User: An aspartate at the start of a helix stands out in this acidic site on dynein light chain from Plagiorchiida. How does the starting nanobody meet it?

Target: MGEVSAIVEGCTMNDEMLEEAVAVSSEAMQQFTLNKDIAAYVKREFDKKYDKSWHCVVGRDYGSFVTHETEHFVDFRLEGLAFLLFKTV

Starting nanobody: AVQLQASGGGFVQPGGSLRLSCAASGFTVNSVAMGWFRQAPGKEREFVSAILRYVERTYYADSVKGRFTISRDNSKNTVYLQMNSLRAEDTATYYCAAPGKPTNYPDRLSKYDYWGQGTQVTVSS

This is the structural model for those sequences.
């Protein structure tokens, strides 16, 4: 966790939530190897901490466009892996 | 024990460059937001730059945008402030600092609980 910083591609979250998104994603990458398991971990942790309903996509090469709640969106890269994390109703 | 040590100050002519270093011990620099502040004689300490924990998200005071760059080297546990196009008004003691807890206000002096000793930067023709 302390060795690599994420590169933010787009973000509407406040700074504390952004920092938490990257911390949780780094934890997921340490525990799981499959992208689907990484995404599930991140989504579940955010549902617990910031209420439902969060969605997470993890991969290396994809396009995305989503509708999300105001101030509840982030798109970042961590160790070459792209994370899309956002909240809906 | 948390310790911060700022270094790299010196005398430089206007238009010149310096790189300040903030070496940390007692924590990893990637796990804590880090800030640079400065204080000229007779003036209040003011915000210069900050970098968030875990992310390459940075903030700059308007007076230094485009001239200064904050960065983090996790392998050396050190944060840097690259200062380019220096002006006489940049003359000050520069301090690095860390907040005691996460904050949404990394530019606010009151959010920073841990301070290093300063390093003097003097810009004079």
């Amino acid at each position: 966790m302390g060795e690599v910083s994420a590169i933010v591609e787009g973000c509407t979250m406040n700074d504390e939530m952004l920092e938490e998104a990257v911390a949780v994603s780094s934890e997921a990458m340490q525990q799981f190897t499959l992208n689907k398991d990484i995404a599930a971990y991140v989504k579940r942790e955010f549902d617990k901490k910031y209420d439902k309903s969060w969605h997470c996509v993890v991969g290396r090469d994809y396009g995305s466009f989503v509708t999300h709640e105001t101030e509840h969106f982030v798109d970042f890269r961590l160790e070459g892996l792209a994370f899309l994390l956002f909240k809906t109703v | 024990a948390v310790q911060l040590q700022a270094s790299g100050g010196g005398f430089v002519q206007p238009g010149g460059s310096l790189r300040l270093s903030c070496a940390a011990s007692g924590f990893t620099v990637n796990s804590v937001a880090m800030g640079w502040f400065r204080q000229a004689p007779g003036k209040e300490r003011e915000f210069v730059s900050a970098i968030l924990r875990y992310v390459e998200r940075t903030y700059y005071a308007d007076s230094v945008k485009g001239r200064f760059t904050i960065s983090r080297d996790n392998s050396k546990n050190t944060v840097y402030l690259q200062m380019n196009s220096l002006r006489a008004e940049d003359t000050a003691t520069y301090y690095c600092a860390a907040p005691g807890k996460p904050t949404n206000y990394p530019d606010r002096l009151s959010k920073y609980d841990y301070w290093g000793q300063g390093t003097q930067v003097t810009v004079s023709s």

Model: Numbering each chain sequentially, that is target D15, which CDR2 and CDR3 both contact. CDR2 also lies along the helix as far as target A23, while CDR1 and the framework meet the target's N-terminal loop. All structures and binding changes here are computed, with no measurement to confirm them.

User: Call the best design so far the parent. If it acquires L52Q and Y59F, which way does binding move?

Model: Sharply downward, most likely. In the parent, binder L52 rests against target D15 and E19, and binder Y59 hydrogen-bonds to D15. Phenylalanine lacks the hydroxyl for that bond, but the variant has no reliable pose, and either edit could be responsible.

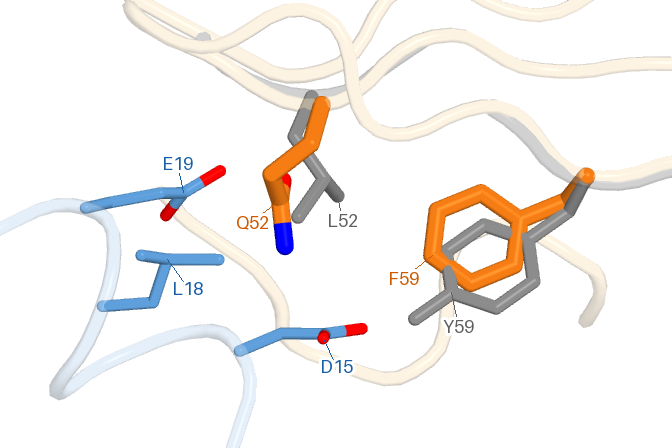
L52Q and Y59F are overlaid on the parent's pose, with old side chains gray, new ones orange, and target D15, L18 and E19 blue. Dashes in these pictures mark polar contacts in a single prediction; the text counts only contacts that most of the models share.

User: Does Y54M bring stronger binding?

Model: Yes, by prediction, and this becomes the parent. Methionine keeps this CDR2 position's backbone hydrogen bond with target A6 and its packing against V22 and A23, while leaving M1 and E19. A flexible nonpolar chain may fit that small hydrophobic patch better than a ring. Binder R53 also gains a salt bridge to target E20, and binder N30 loses touch with target G2.

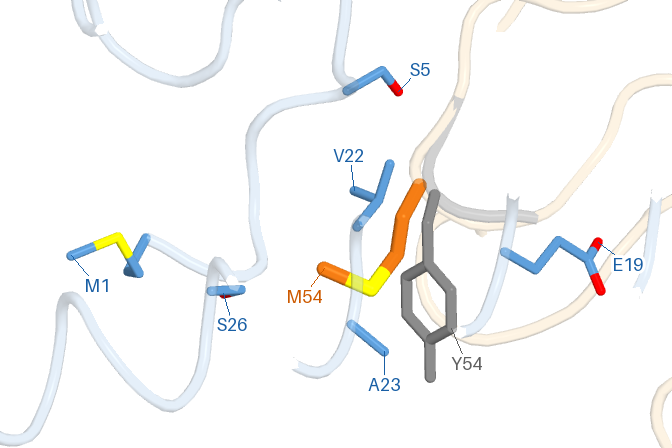
Y54M is shown with target M1, E19, V22 and A23.

User: Is R57Q affinity-enhancing, affinity-reducing or neutral?

Model: Affinity-reducing, as modelled. Binder R57 lies against target L18 in the parent, and the variant cannot be placed confidently. Arginine's length and positive charge plausibly suit a leucine surrounded by acidic residues.

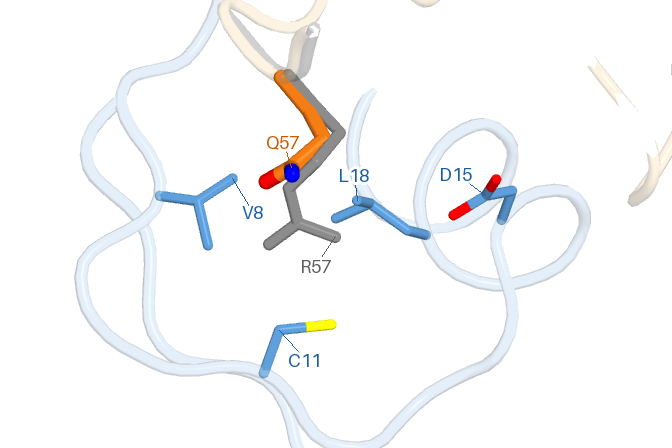
R57Q is shown with target V8, C11, D15 and L18.

User: Where does binding go with G100S and T103H?

Model: Upward, the prediction says, and both edits carry forward. In CDR3, position 100 has no steady target contact before or after. Binder T103 grazes target D15, and histidine grazes E16 as well, which is too little to explain the gain.

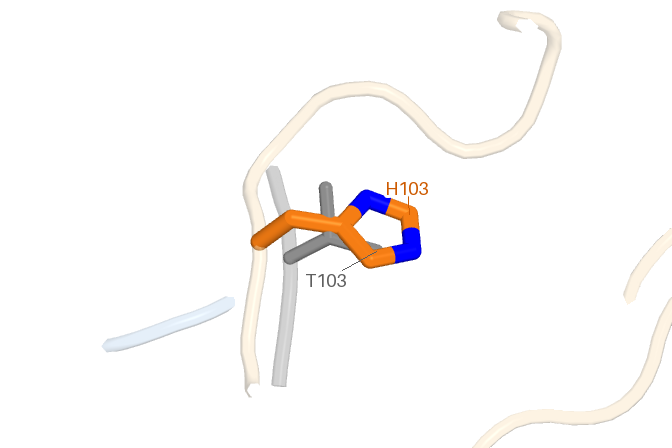
T103H is shown with no target residue close enough to draw.

User: Do L52H, R57Q and Y59K strengthen binding?

Model: No, predicted binding weakens greatly, with no dependable pose. These CDR2 edits replace side chains that cover target D15, L18 and E19. R57Q is already unfavorable alone, and the share of the other two is unknown.

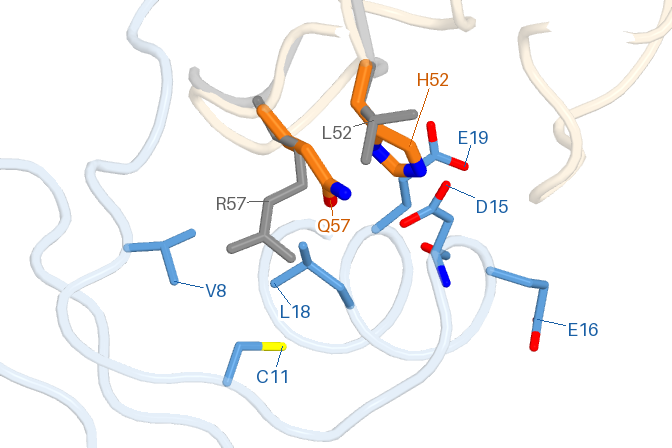
L52H and R57Q are overlaid on the parent's pose near target D15, L18 and E19.

User: How would you classify the reversal H103T?

Model: It is expected to reduce affinity. Either residue only brushes target D15 and E16, and binder N104 even gains packing against E16, so the contacts offer no explanation. Because binder S100 stays, this step does isolate a benefit from histidine.

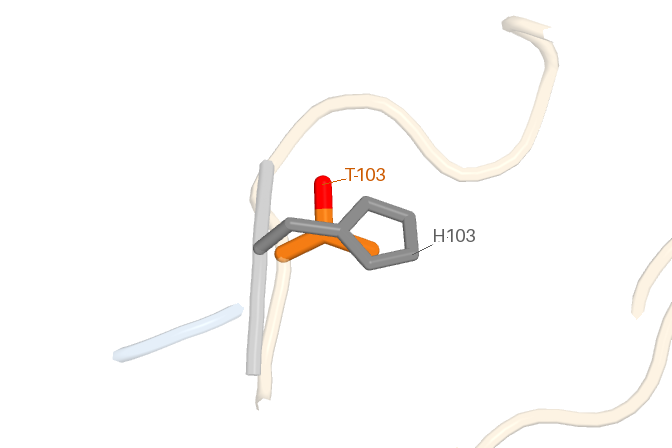
H103T is shown with no target residue within drawing range.

User: Suppose the parent takes H103S and P106S. Which way does binding move?

Model: Steeply downward in the prediction, and the pose becomes uncertain. Both original CDR3 residues only skim the target around D15. Proline restricts the backbone, so losing it may loosen the loop, on top of any cost of losing histidine.

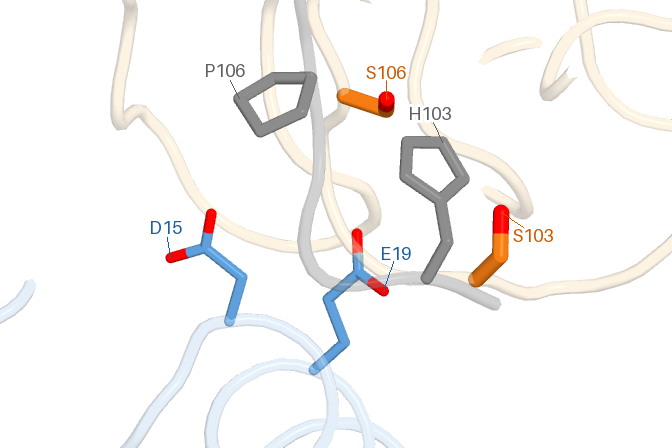
H103S and P106S are overlaid on the parent's pose beside target D15 and E19.

User: Do T28R, S31N and E56D improve on the parent?

Model: Yes, stronger binding is predicted, and all three are kept. In CDR1, R28 forms a salt bridge with target E3 where threonine has no steady contact, while position 31 stays out of the interface. Binder D56 retains the hydrogen bonds to target S5 and A6 but no longer packs against S5. The new charge pair is an appealing explanation, though it is not isolated.

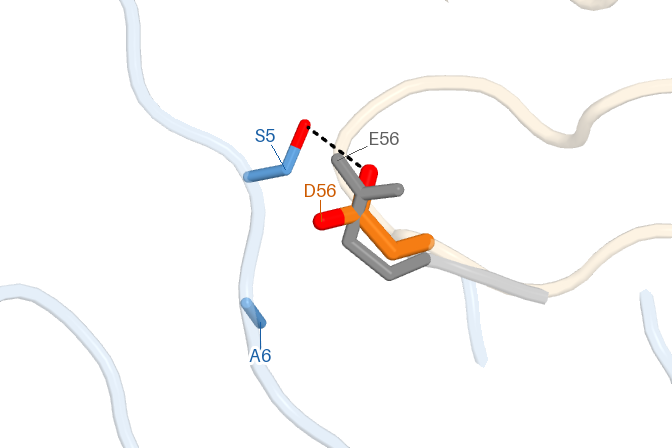
E56D is shown with target S5 and A6.

User: Which class does M54V fall into?

Model: Strongly affinity-reducing, by prediction, with no trustworthy pose. Binder M54 reaches target V22 and A23 while its backbone bonds to A6. Short, branched valine may be unable to do both, so being hydrophobic seems insufficient.

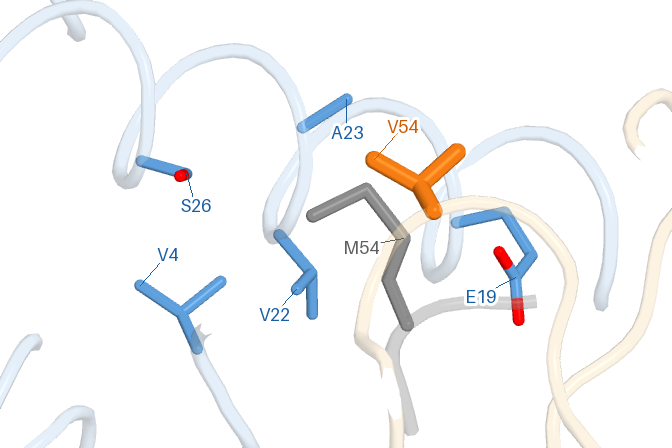
M54V is shown with target V4, V22, A23 and S26.

User: What direction does binding take with V32R and L109P?

Model: Upward, as computed, giving a new parent. Neither position, in CDR1 and CDR3 respectively, contacts the target steadily before or after. Elsewhere, binder D56 gains packing against target I7 and a hydrogen bond to the V8 backbone, while binder R53 loses its salt bridges to target E19 and E20. The effect may be indirect, through loop shape or overall charge.

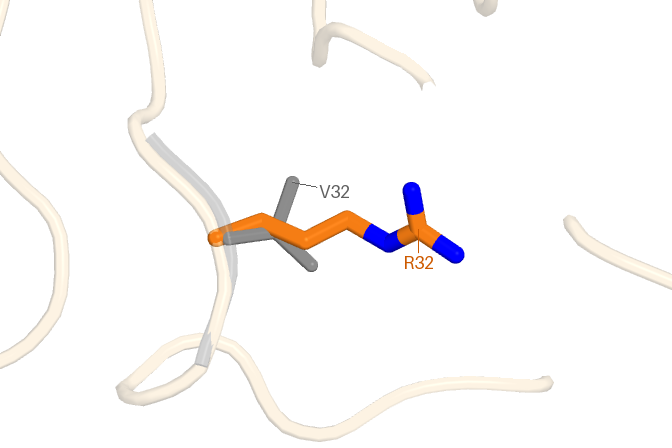
V32R is shown with no target residue near enough to include.

User: Is binding stronger with M54Y and H103S?

Model: No, it is modelled as far weaker, without a settled pose. The binder gives up the methionine against target V22 and A23 and the histidine beside D15 and E16. Earlier steps favor each of those residues, so both losses may contribute.

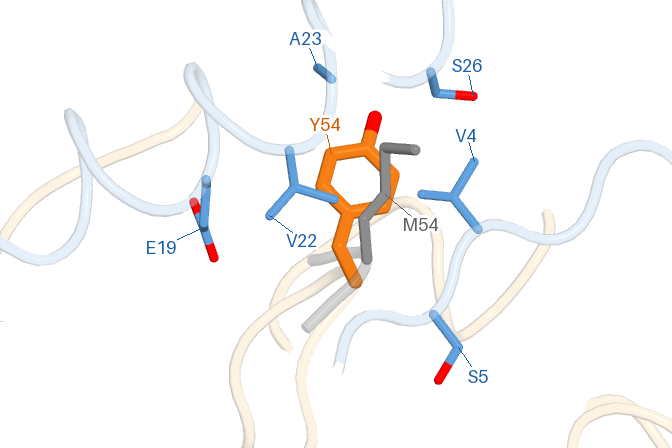
M54Y is shown with target E19, V22, A23 and S26.

User: How do V55Q, D56T and P106Y rate together?

Model: They sharply reduce predicted affinity, and no reliable pose emerges. Binder V55 sits against target L18 and V22, a nonpolar surface that probably suits glutamine poorly. However, binder D56, which meets target A6 through V8, and P106, near target D15, change too, so the cause is unresolved.

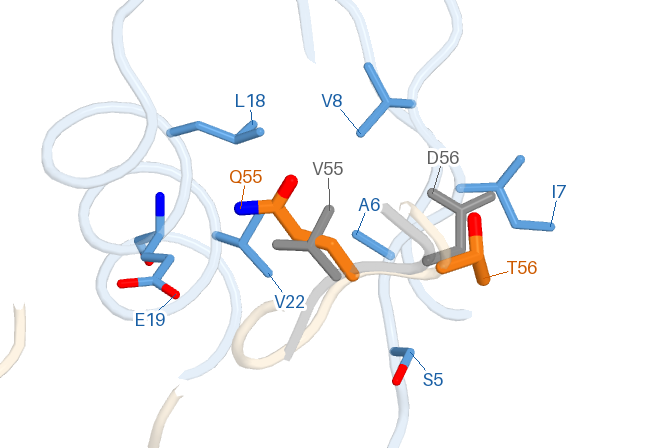
V55Q and D56T are overlaid on the parent's pose with target A6, I7, V8, L18 and V22.

User: If the parent acquires R28T, D56E and H103S, where does binding head?

Model: Downward, in the prediction. The salt bridge to target E3 disappears. The longer binder E56 keeps the backbone bond with target A6 but engages S5 instead of I7 and V8. Binder S103 brushes the same residues as histidine, although that does not rule out a cost there.

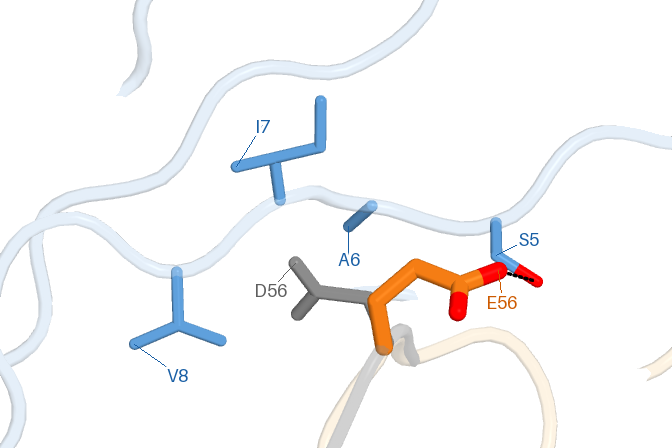
D56E is shown with target S5, A6, I7 and V8.

User: Do N30T and N104H tighten binding?

Model: No, computed binding falls a long way, leaving the pose in doubt. Binder N30 hydrogen-bonds to target S5 and the V4 backbone, and binder N104 to the backbone of target D15 and E16. Such bonds need precise reach and angle, which the replacements may not reproduce.

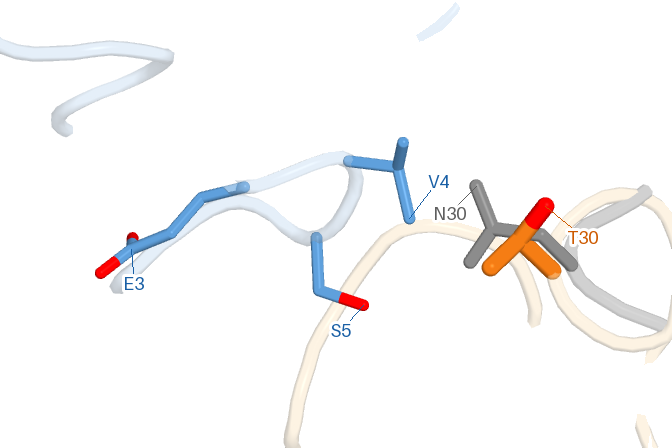
N30T is shown with target E3, V4 and S5.

User: Is Y59N enhancing, reducing or neutral?

Model: It is predicted to reduce affinity greatly. Binder Y59 both leans on target D15 and hydrogen-bonds to it. Asparagine can donate hydrogen bonds but is probably too short here, though there is no confident structure to check.

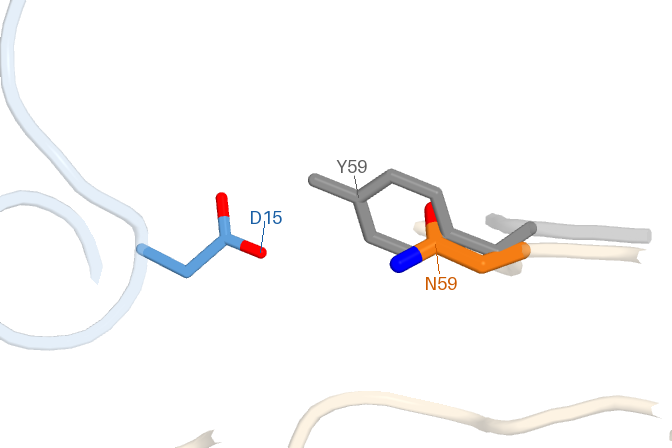
Y59N is shown with target D15.

User: Which way do R28T, M54Y and D56E move binding?

Model: Far downward, as modelled. Binder 28 trades its bridge to target E3 for contact with G2, binder 56 shifts from target I7 and V8 to S5, and binder P102 leaves target E16. Tyrosine adds contact with target M1 and E19, while binder R53 regains its E19 bridge and binder V55 meets target V8, yet these do not compensate. The milder drop when H103S accompanies the same two reversals suggests that tyrosine is costly.

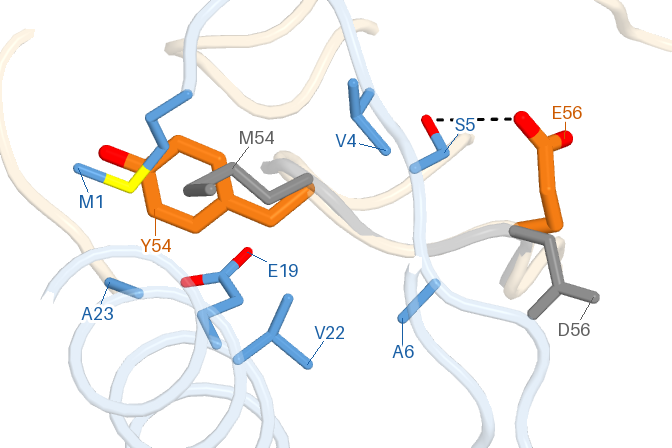
M54Y and D56E are shown with target M1, S5, A6, E19, V22 and A23.

User: Do R57K and P106G yield stronger binding?

Model: No, much weaker binding is expected. Lysine swaps arginine's packing against target L18 for a salt bridge with D15, and glycine loses proline's light touch on D15. Binder Y105 gains a hydrogen bond to that aspartate, but binder R53 loses its backbone bond to target E19, and binder D56 releases target I7 and V8. New bonds at one spot apparently cannot offset disruption across the site.

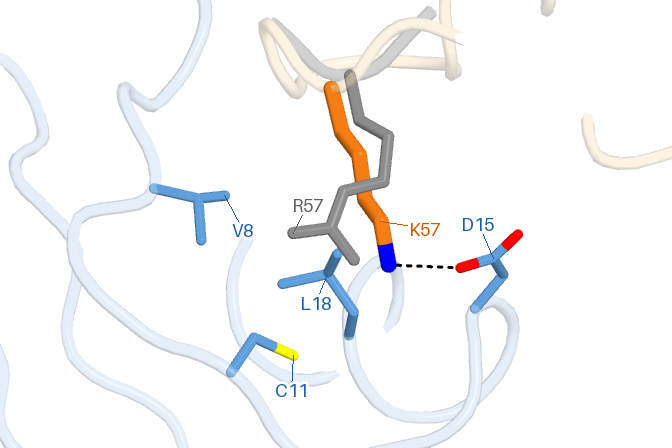
R57K is shown with target V8, C11, D15 and L18.

User: How would you classify D56V, Y59H and P106Y?

Model: Affinity-reducing, by prediction. Binder V56 keeps the backbone bond with target A6 and the contact with I7, but loses the hydrogen bond to V8. Binder H59 preserves tyrosine's contacts with target D15, which binder Y106 only grazes. Binder R53 regains its salt bridges and V55 meets target A6, while binder N30 loses its bond to target V4 and binder P102 leaves target E16. No single edit can be blamed.

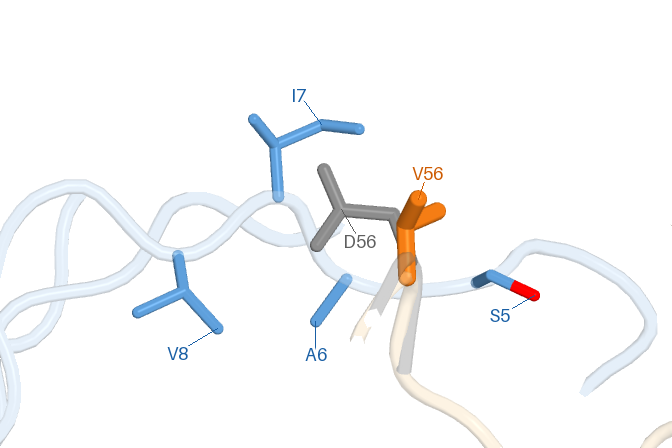
D56V is shown with target S5, A6, I7 and V8.

User: Which design is best overall?

Model: The parent carrying T28R, S31N, V32R, Y54M, E56D, G100S, T103H and L109P. It is predicted to bind far better than the start, with moderate confidence in its interface.

Its sequence is: AVQLQASGGGFVQPGGSLRLSCAASGFRVNNRAMGWFRQAPGKEREFVSAILRMVDRTYYADSVKGRFTISRDNSKNTVYLQMNSLRAEDTATYYCAAPSKPHNYPDRPSKYDYWGQGTQVTVSS

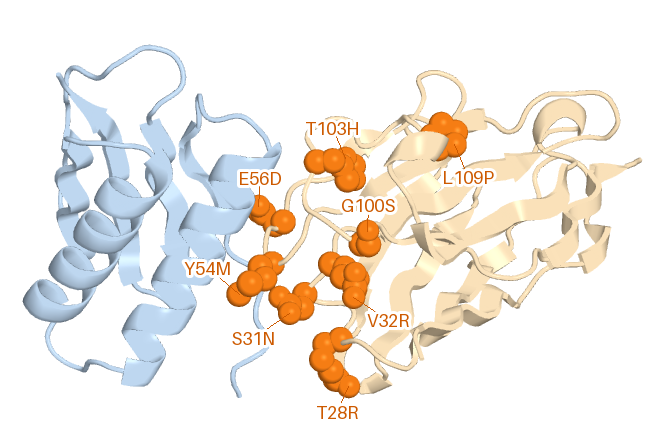
The final complex shows the target in pale blue, the binder in pale orange, and side chains that differ from the start as orange spheres.

User: What does this target want from a binder?

Model: The predictions favor an interface carried by CDR2. Single edits support flexible, nonpolar M54 against target V22 and A23, long R57 against target L18, and aromatic Y59 hydrogen-bonding to target D15. They also support H103 in CDR3, for unclear reasons.

Combined edits suggest, less firmly, keeping the binder's nonpolar L52 and V55 on the helix, short polar D56 beside target A6 through V8, and positive R28 near target E3, along with the backbone-binding amides of binder N30 and N104 and the rigid P106.

The predictions disfavor valine or tyrosine at binder position 54, glutamine at 57 and asparagine at 59. They also caution against chasing salt bridges on this acidic surface at the expense of packing and backbone hydrogen bonds.